# Binder mutations at an interface with 7,8-dihydroneopterin aldolase

The target was 7,8-dihydroneopterin aldolase from Chloroflexota.

Target sequence: MDKIIISDLQTTGIIGVKHPERDKPQILFINLTLFLDLRKAGVSDSIADTVNYATIARTVSEQVSNTQYHTVEALAEHLSKYLLTSFPLEAVRIRVEKPKKVSNTARVGVEIFRRKSAR

Starting minibinder: STPEEDAGLSPAQRRQKRRNEPIEDRLLYVVMYLNRKRHEARKRGDQRMQDIVWDMIERTQAAINAL

The predicted pose of the binder on its target:
Amino acid sequence: MDKIIISDLQTTGIIGVKHPERDKPQILFINLTLFLDLRKAGVSDSIADTVNYATIARTVSEQVSNTQYHTVEALAEHLSKYLLTSFPLEAVRIRVEKPKKVSNTARVGVEIFRRKSAR
Amino acid sequence: STPEEDAGLSPAQRRQKRRNEPIEDRLLYVVMYLNRKRHEARKRGDQRMQDIVWDMIERTQAAINAL
Repeated sequence: MDKIIISDLQTTGIIGVKHPERDKPQILFINLTLFLDLRKAGVSDSIADTVNYATIARTVSEQVSNTQYHTVEALAEHLSKYLLTSFPLEAVRIRVEKPKKVSNTARVGVEIFRRKSAR
Repeated sequence: STPEEDAGLSPAQRRQKRRNEPIEDRLLYVVMYLNRKRHEARKRGDQRMQDIVWDMIERTQAAINAL
């Protein structure tokens, strides 16, 4: 299946249960794979037949900053549901990572895959 | 910063990190504020303000990345 890729989107949000994570925003790294049929847009050369990558990136950044989930798992789940309901996508793969400032690991996070529900 | 965040840093690295922390924290809060303003503009259908605020977010993020 065809896909749109948005790589290493830097966002800002509050994620975590306890201090300091709970009280301070941090950079969160988002990687998106958006599954949809791109043949119609490729034939018509019309923006009406595809999704706007910039709109998706901006809206995801907004959602990350305007939610305060305790876990990256919950944030990833929210983003997947938001994208599948807001854009004409068949499926999404989302990786959400936060910096691990106190260890030798650069980032820690989750990656999930969600399909649009059957009708 | 916390003691866990400072582990493994030299004394000079700790001093530089502490000098940058207040600025970084403030810029991250600016991004949070701007994203709230963008959300408000989107809810009222103000596309021009959404675009203006997004440009401010990108410039603020560039400043964070330059630290």

All structures and binding outcomes described here were predicted by a model, and none was measured.

## The N-terminal loop and the edges of the helical face

The first trial applied Glu4→Val + Tyr29→Phe to the starting design, the initial reference. The binder's loop residue Glu4 lay against target Val102, while Tyr29, in helix 1, touched target Pro25 and hydrogen-bonded to the backbone of Asp23. The pair was predicted to be neutral and was not kept. Val4 had no steady partner and Phe29 retained only the proline contact, suggesting that the hydrogen bond contributed little.

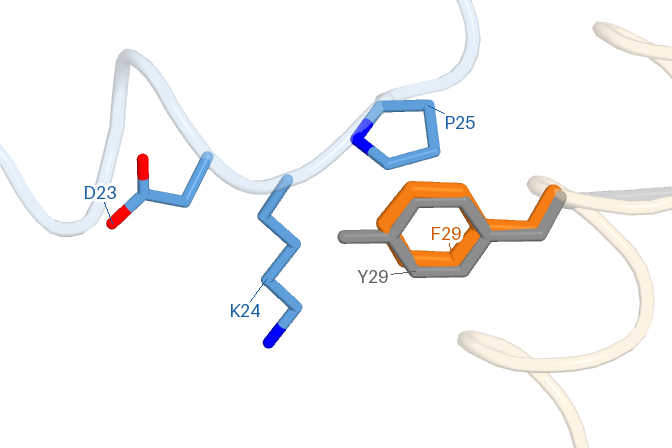
Tyr29→Phe beside target Asp23, Lys24 and Pro25, with the old side chain gray, the new one orange and target residues blue. Each close-up shows one of several predicted models, with close polar atoms joined by dashes; the text goes by what most predictions agree on, which may be fewer bonds.

Trial 2 changed only the loop residue touching target Val102, through Glu4→Gln. The score was essentially unchanged, and the reference stood. Gln4 made no lasting contact, so the interaction again appeared dispensable.

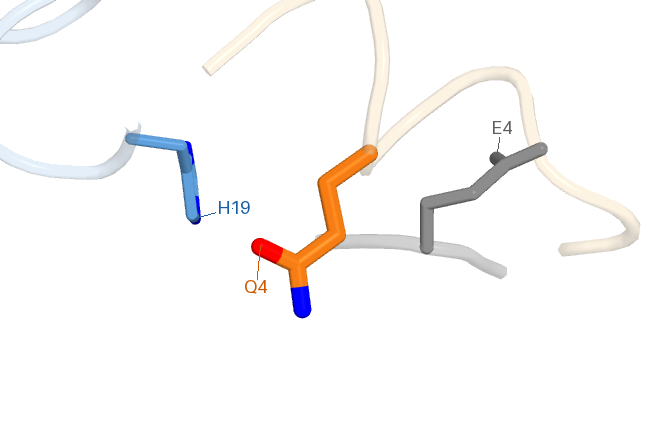
Glu4→Gln near target His19, with the old binder laid onto the new pose.

In trial 3, Glu5→Leu + Leu28→Ser replaced a loop residue resting on target Lys101 and a helix 1 leucine nestled among target Thr12, Pro25 and Ile27. The variant was far less likely to bind, by the model, which could not place it reliably. A small polar serine probably left the leucine's site unfilled, although neither mutation was tested alone.

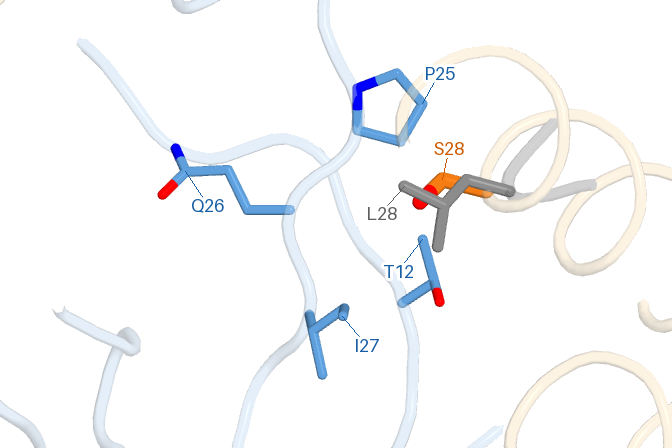
Leu28→Ser with target Thr12, Pro25, Gln26 and Ile27.

Asn65→Asp, in trial 4, altered a helix 2 residue hydrogen-bonded to target Gln10. It was predicted to destabilize the complex, and no dependable arrangement emerged. The aspartate side chain is charged and cannot donate a hydrogen bond; either difference may have spoiled the pairing.

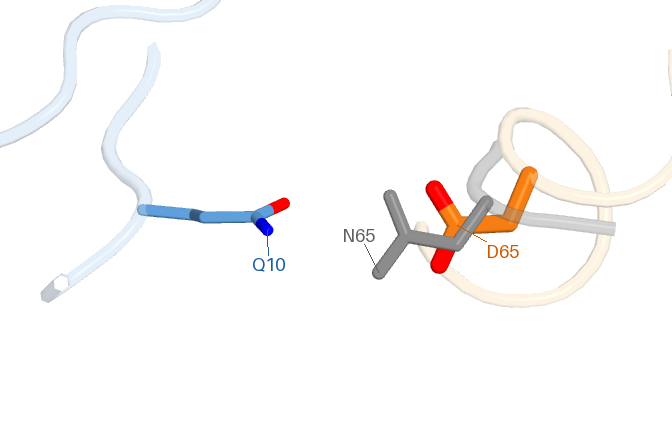
Asn65→Asp beside target Gln10.

Trial 5, Glu5→Asp, shortened the side chain lying against target Lys101. The variant was about as likely to bind, by the model, and the starting design remained the reference. Asp5 had no persistent contact, implying that this loop position mattered little and that Leu28→Ser was the likelier cause in trial 3.

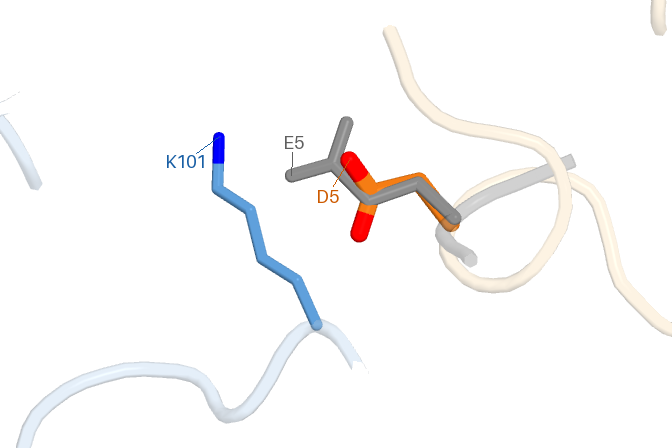
Glu5→Asp near target Lys101, with the old binder superimposed on the new pose.

## Helix 1 opposite target Glu62

Trial 6 introduced Arg38→Tyr. The arginine formed a salt bridge with target Glu62 but also pressed against the like-charged target Arg58. The mutation was predicted to be beneficial and entered the reference. Tyr38 lay against both residues, and binder Asn35 and His39 gained hydrogen bonds to Glu62, the former to its backbone, while Tyr29 lost its bond to target Asp23. Relief of charge repulsion plausibly outweighed the lost salt bridge.

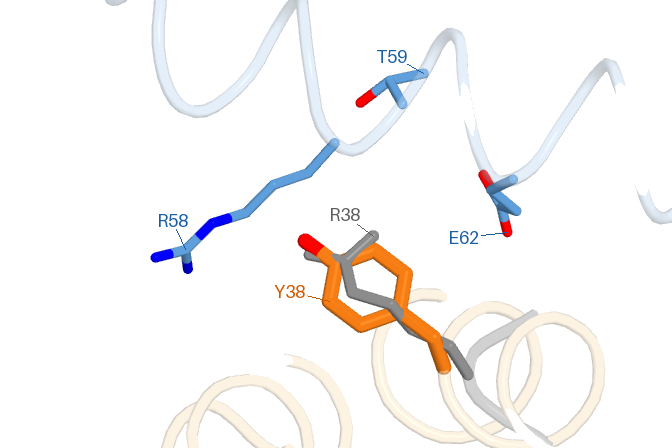
Arg38→Tyr with target Arg58, Thr59 and Glu62.

Tyr38→Leu + His39→Ser followed in trial 7, replacing the ring that spanned target Arg58 and Glu62 and the histidine bonded to Glu62. This variant was far superior by the score and became the reference. Leu38 touched Glu62, and Ser39 hydrogen-bonded to both Glu62 and target Asn66. Binder Asn35 gained a hydrogen bond to target Ser61 but lost a backbone bond to Asn66; Tyr29 recovered its bond to target Asp23, and Asp25 ceased to pack against target Lys24. The smaller side chains may have let the helix seat better, though their contributions could not be separated.

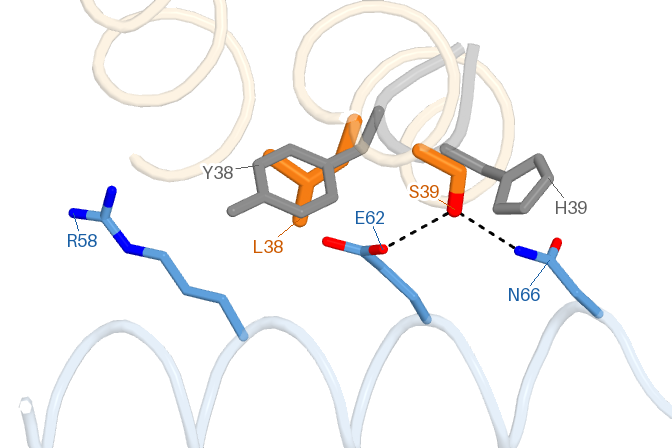
Tyr38→Leu + His39→Ser with target Arg58, Glu62 and Asn66.

In trial 8, Ser39→Asp exchanged the hydroxyl bridging target Glu62 and Asn66 for a carboxylate. The change was predicted to be deleterious. Asp39 made neither hydrogen bond and sat close to Glu62, where the two negative charges probably repelled each other. Binder Glu4 also left target Val102.

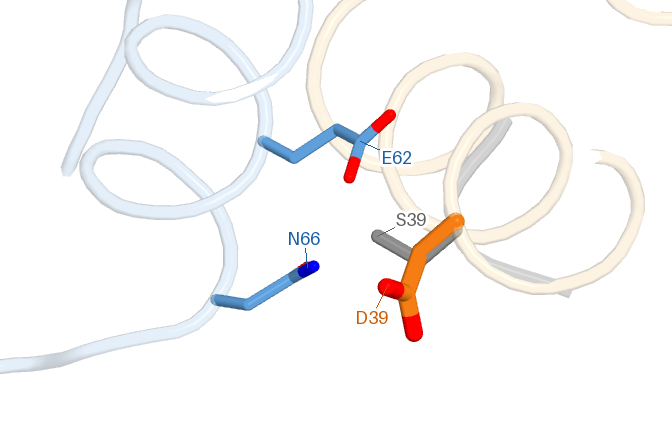
Ser39→Asp beside target Glu62 and Asn66.

## Helix 1 around target Pro25

Trial 9 combined Asp25→Leu + Met32→Ile. The aspartate formed a salt bridge with target Lys24, and the methionine reached target Thr12, Gly13, Ile14, Pro25 and Ser65. Together the mutations were predicted to stabilize the complex, and both were carried forward. Leu25 rested on Lys24 and Pro25, Ile32 covered Thr12, Ile14 and Pro25, and binder Gln61 now met target Gln10. Aliphatic side chains seemed to suit this largely nonpolar patch, but neither could be credited alone.

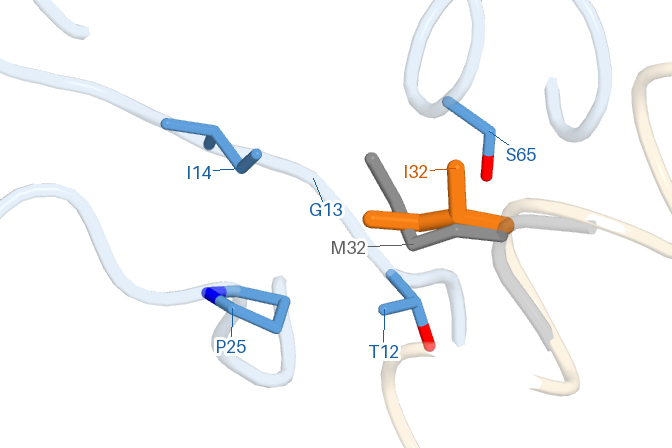
Met32→Ile among target Thr12, Gly13, Ile14, Pro25 and Ser65.

With Tyr29→Trp + Leu38→Phe, trial 10 enlarged the residues touching target Pro25 and Glu62, respectively. The result was inferior to the reference by the score. Trp29 additionally reached target Ile14, and Phe38 reached target Arg58. However, binder Ile32 traded Ile14 for target Ser65, while Asn35 and Arg42 lost their packing against target Ser61 and Thr59. One or both rings may have disturbed their neighbors' fit.

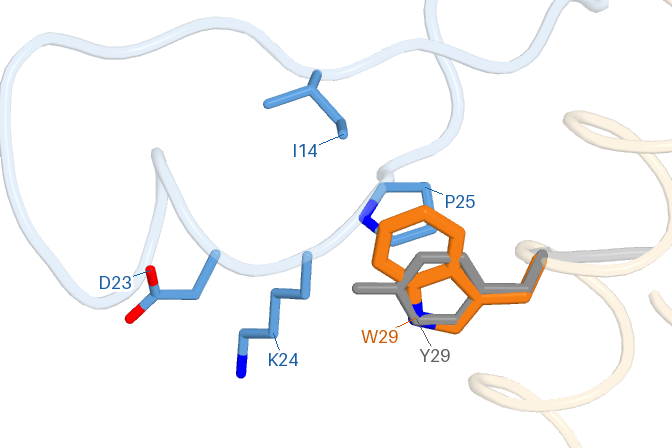
Tyr29→Trp with target Ile14, Asp23, Lys24 and Pro25.

## Both helices, from target Gln10 to Arg58 and Glu62

Trial 11 made Gln50→Ala + Gln61→Asn in helix 2, where Gln50 only grazed target Arg58 and Gln61 lay against target Gln10. The score hardly moved, so the reference was retained. Both replacements kept those contacts, which probably explained the tolerance. Small rearrangements elsewhere, including a hydrogen bond from binder Arg42 to target Thr59, brought no net benefit.

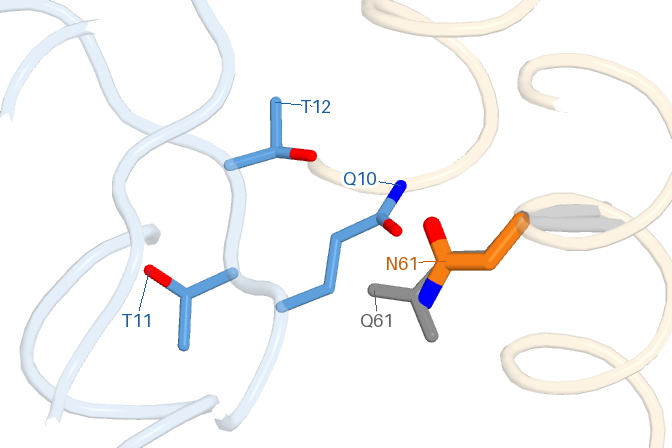
Gln61→Asn beside target Gln10, Thr11 and Thr12.

In trial 12, Glu5→Gln + Leu38→Glu changed a loop residue now just brushing target Lys100 and the leucine against target Glu62. The pair was predicted to be strongly deleterious, and the model found no convincing placement. Since position 5 had tolerated losing its contact earlier, the likelier cause was a negative charge at 38 facing Glu62.

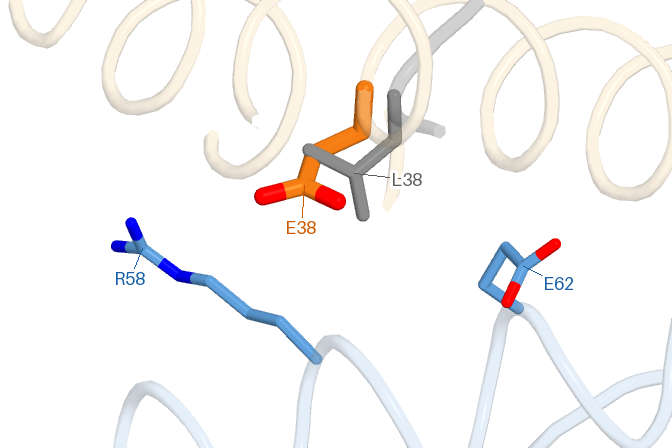
Leu38→Glu with target Arg58 and Glu62.

Arg42→Gln + Asp51→Gln constituted trial 13. Binder Arg42 lay against target Thr59 and formed a salt bridge with Glu62, while binder Asp51 formed another with target Arg58. The variant was far inferior by the score. Gln42 merely skimmed the surface, and Gln51 had no steady partner. Binder Leu38 shifted from Glu62 to Arg58, and Ser39 lost its bond to target Asn66. Removing two complementary charge pairs probably accounted for the decline.

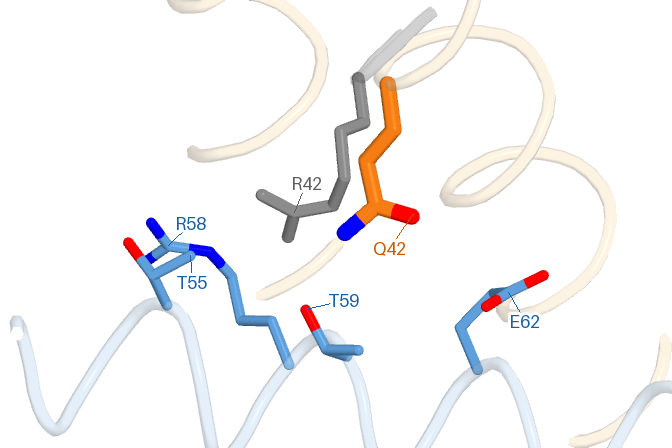
Arg42→Gln with target Thr55, Arg58, Thr59 and Glu62.

Trial 14 tested Arg48→Lys at a helix 2 position without a lasting target contact. It was predicted to be neutral and was not adopted. Lysine kept the charge and likewise did not engage the target, so the interface was presumably undisturbed.

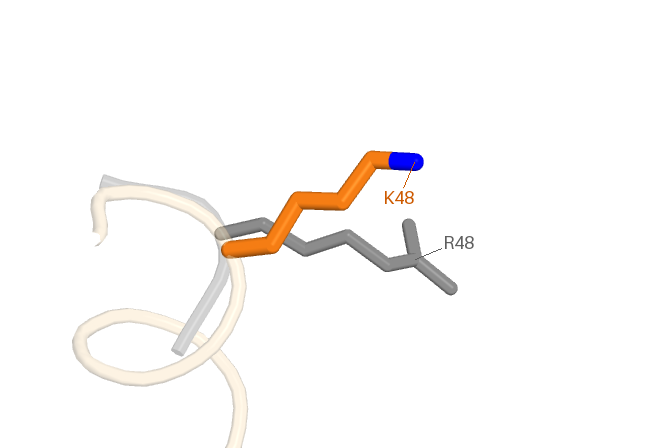
Arg48→Lys, with no target residue near enough to be drawn.

In trial 15, Gln61→Val replaced the side chain resting on target Gln10. The variant was neither superior nor inferior by the score, leaving the reference in place. Val61 touched target Gln10 and Ile27, and binder Leu28, Asn35 and Trp54 gained contacts with target Ile27, Thr11 and Leu9, respectively. The contacts did not explain the absence of a gain.

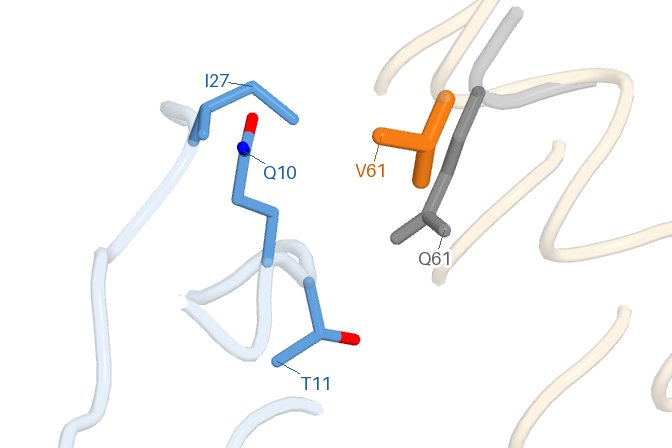
Gln61→Val with target Gln10, Thr11 and Ile27.

Trial 16 made Arg42→Gln alone, replacing the partner of target Thr59 and Glu62. The mutation was predicted to destabilize the complex, though less severely than the pair in trial 13. Gln42 again made only glancing contact, and binder Leu38 and Ser39 shifted as before. The comparison suggested that Arg42 mattered in itself and that losing Asp51 had added to the penalty.

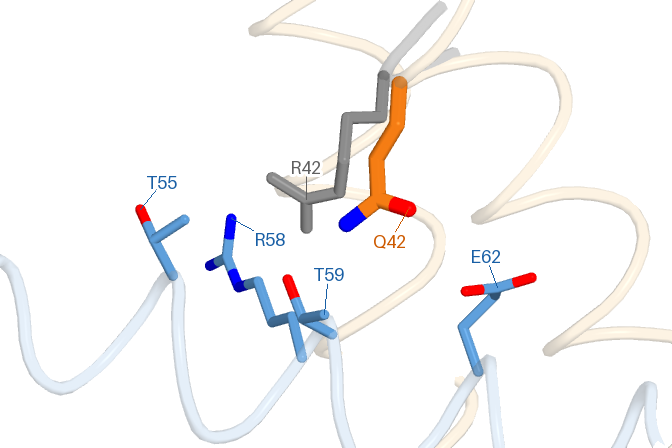
The single mutation Arg42→Gln beside target Thr55, Arg58, Thr59 and Glu62.

## The interface as a whole

The best design was that of trial 9, carrying Asp25→Leu + Met32→Ile + Arg38→Leu + His39→Ser. It was far superior to the start by the score, and its interface was confidently predicted.

Final sequence: STPEEDAGLSPAQRRQKRRNEPIELRLLYVVIYLNRKLSEARKRGDQRMQDIVWDMIERTQAAINAL

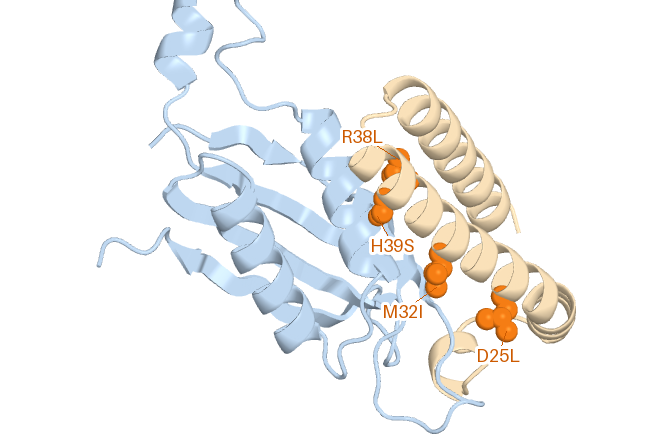
The final complex, with the target pale blue, the binder pale orange and side chains differing from the start as orange spheres.

The predictions favored a binder that laid aliphatic side chains at 25, 28 and 32 over the target patch around Thr12, Ile14 and Pro25. Around target Glu62, they favored an uncharged residue at 38, best as leucine paired with a small hydrogen-bonding serine at 39, while binder Asn35 bonded to target Ser61 and Ser65. They also favored complementary charges, with Arg42 facing target Glu62 and Asp51 facing target Arg58, and a neutral amide at 65 for target Gln10. Binder Val31 and Trp54 supplied further packing but, like Asn35, were never varied.

Binder positions 4, 5, 48, 50 and 61 tolerated substitution, as did 29 for phenylalanine. The predictions disfavored aspartate at 39 or 65 and removal of the salt bridges at 42 and 51. On the less direct evidence of paired mutations, they also argued against glutamate at 38, a small polar residue at 28, and enlarging 29 and 38 together.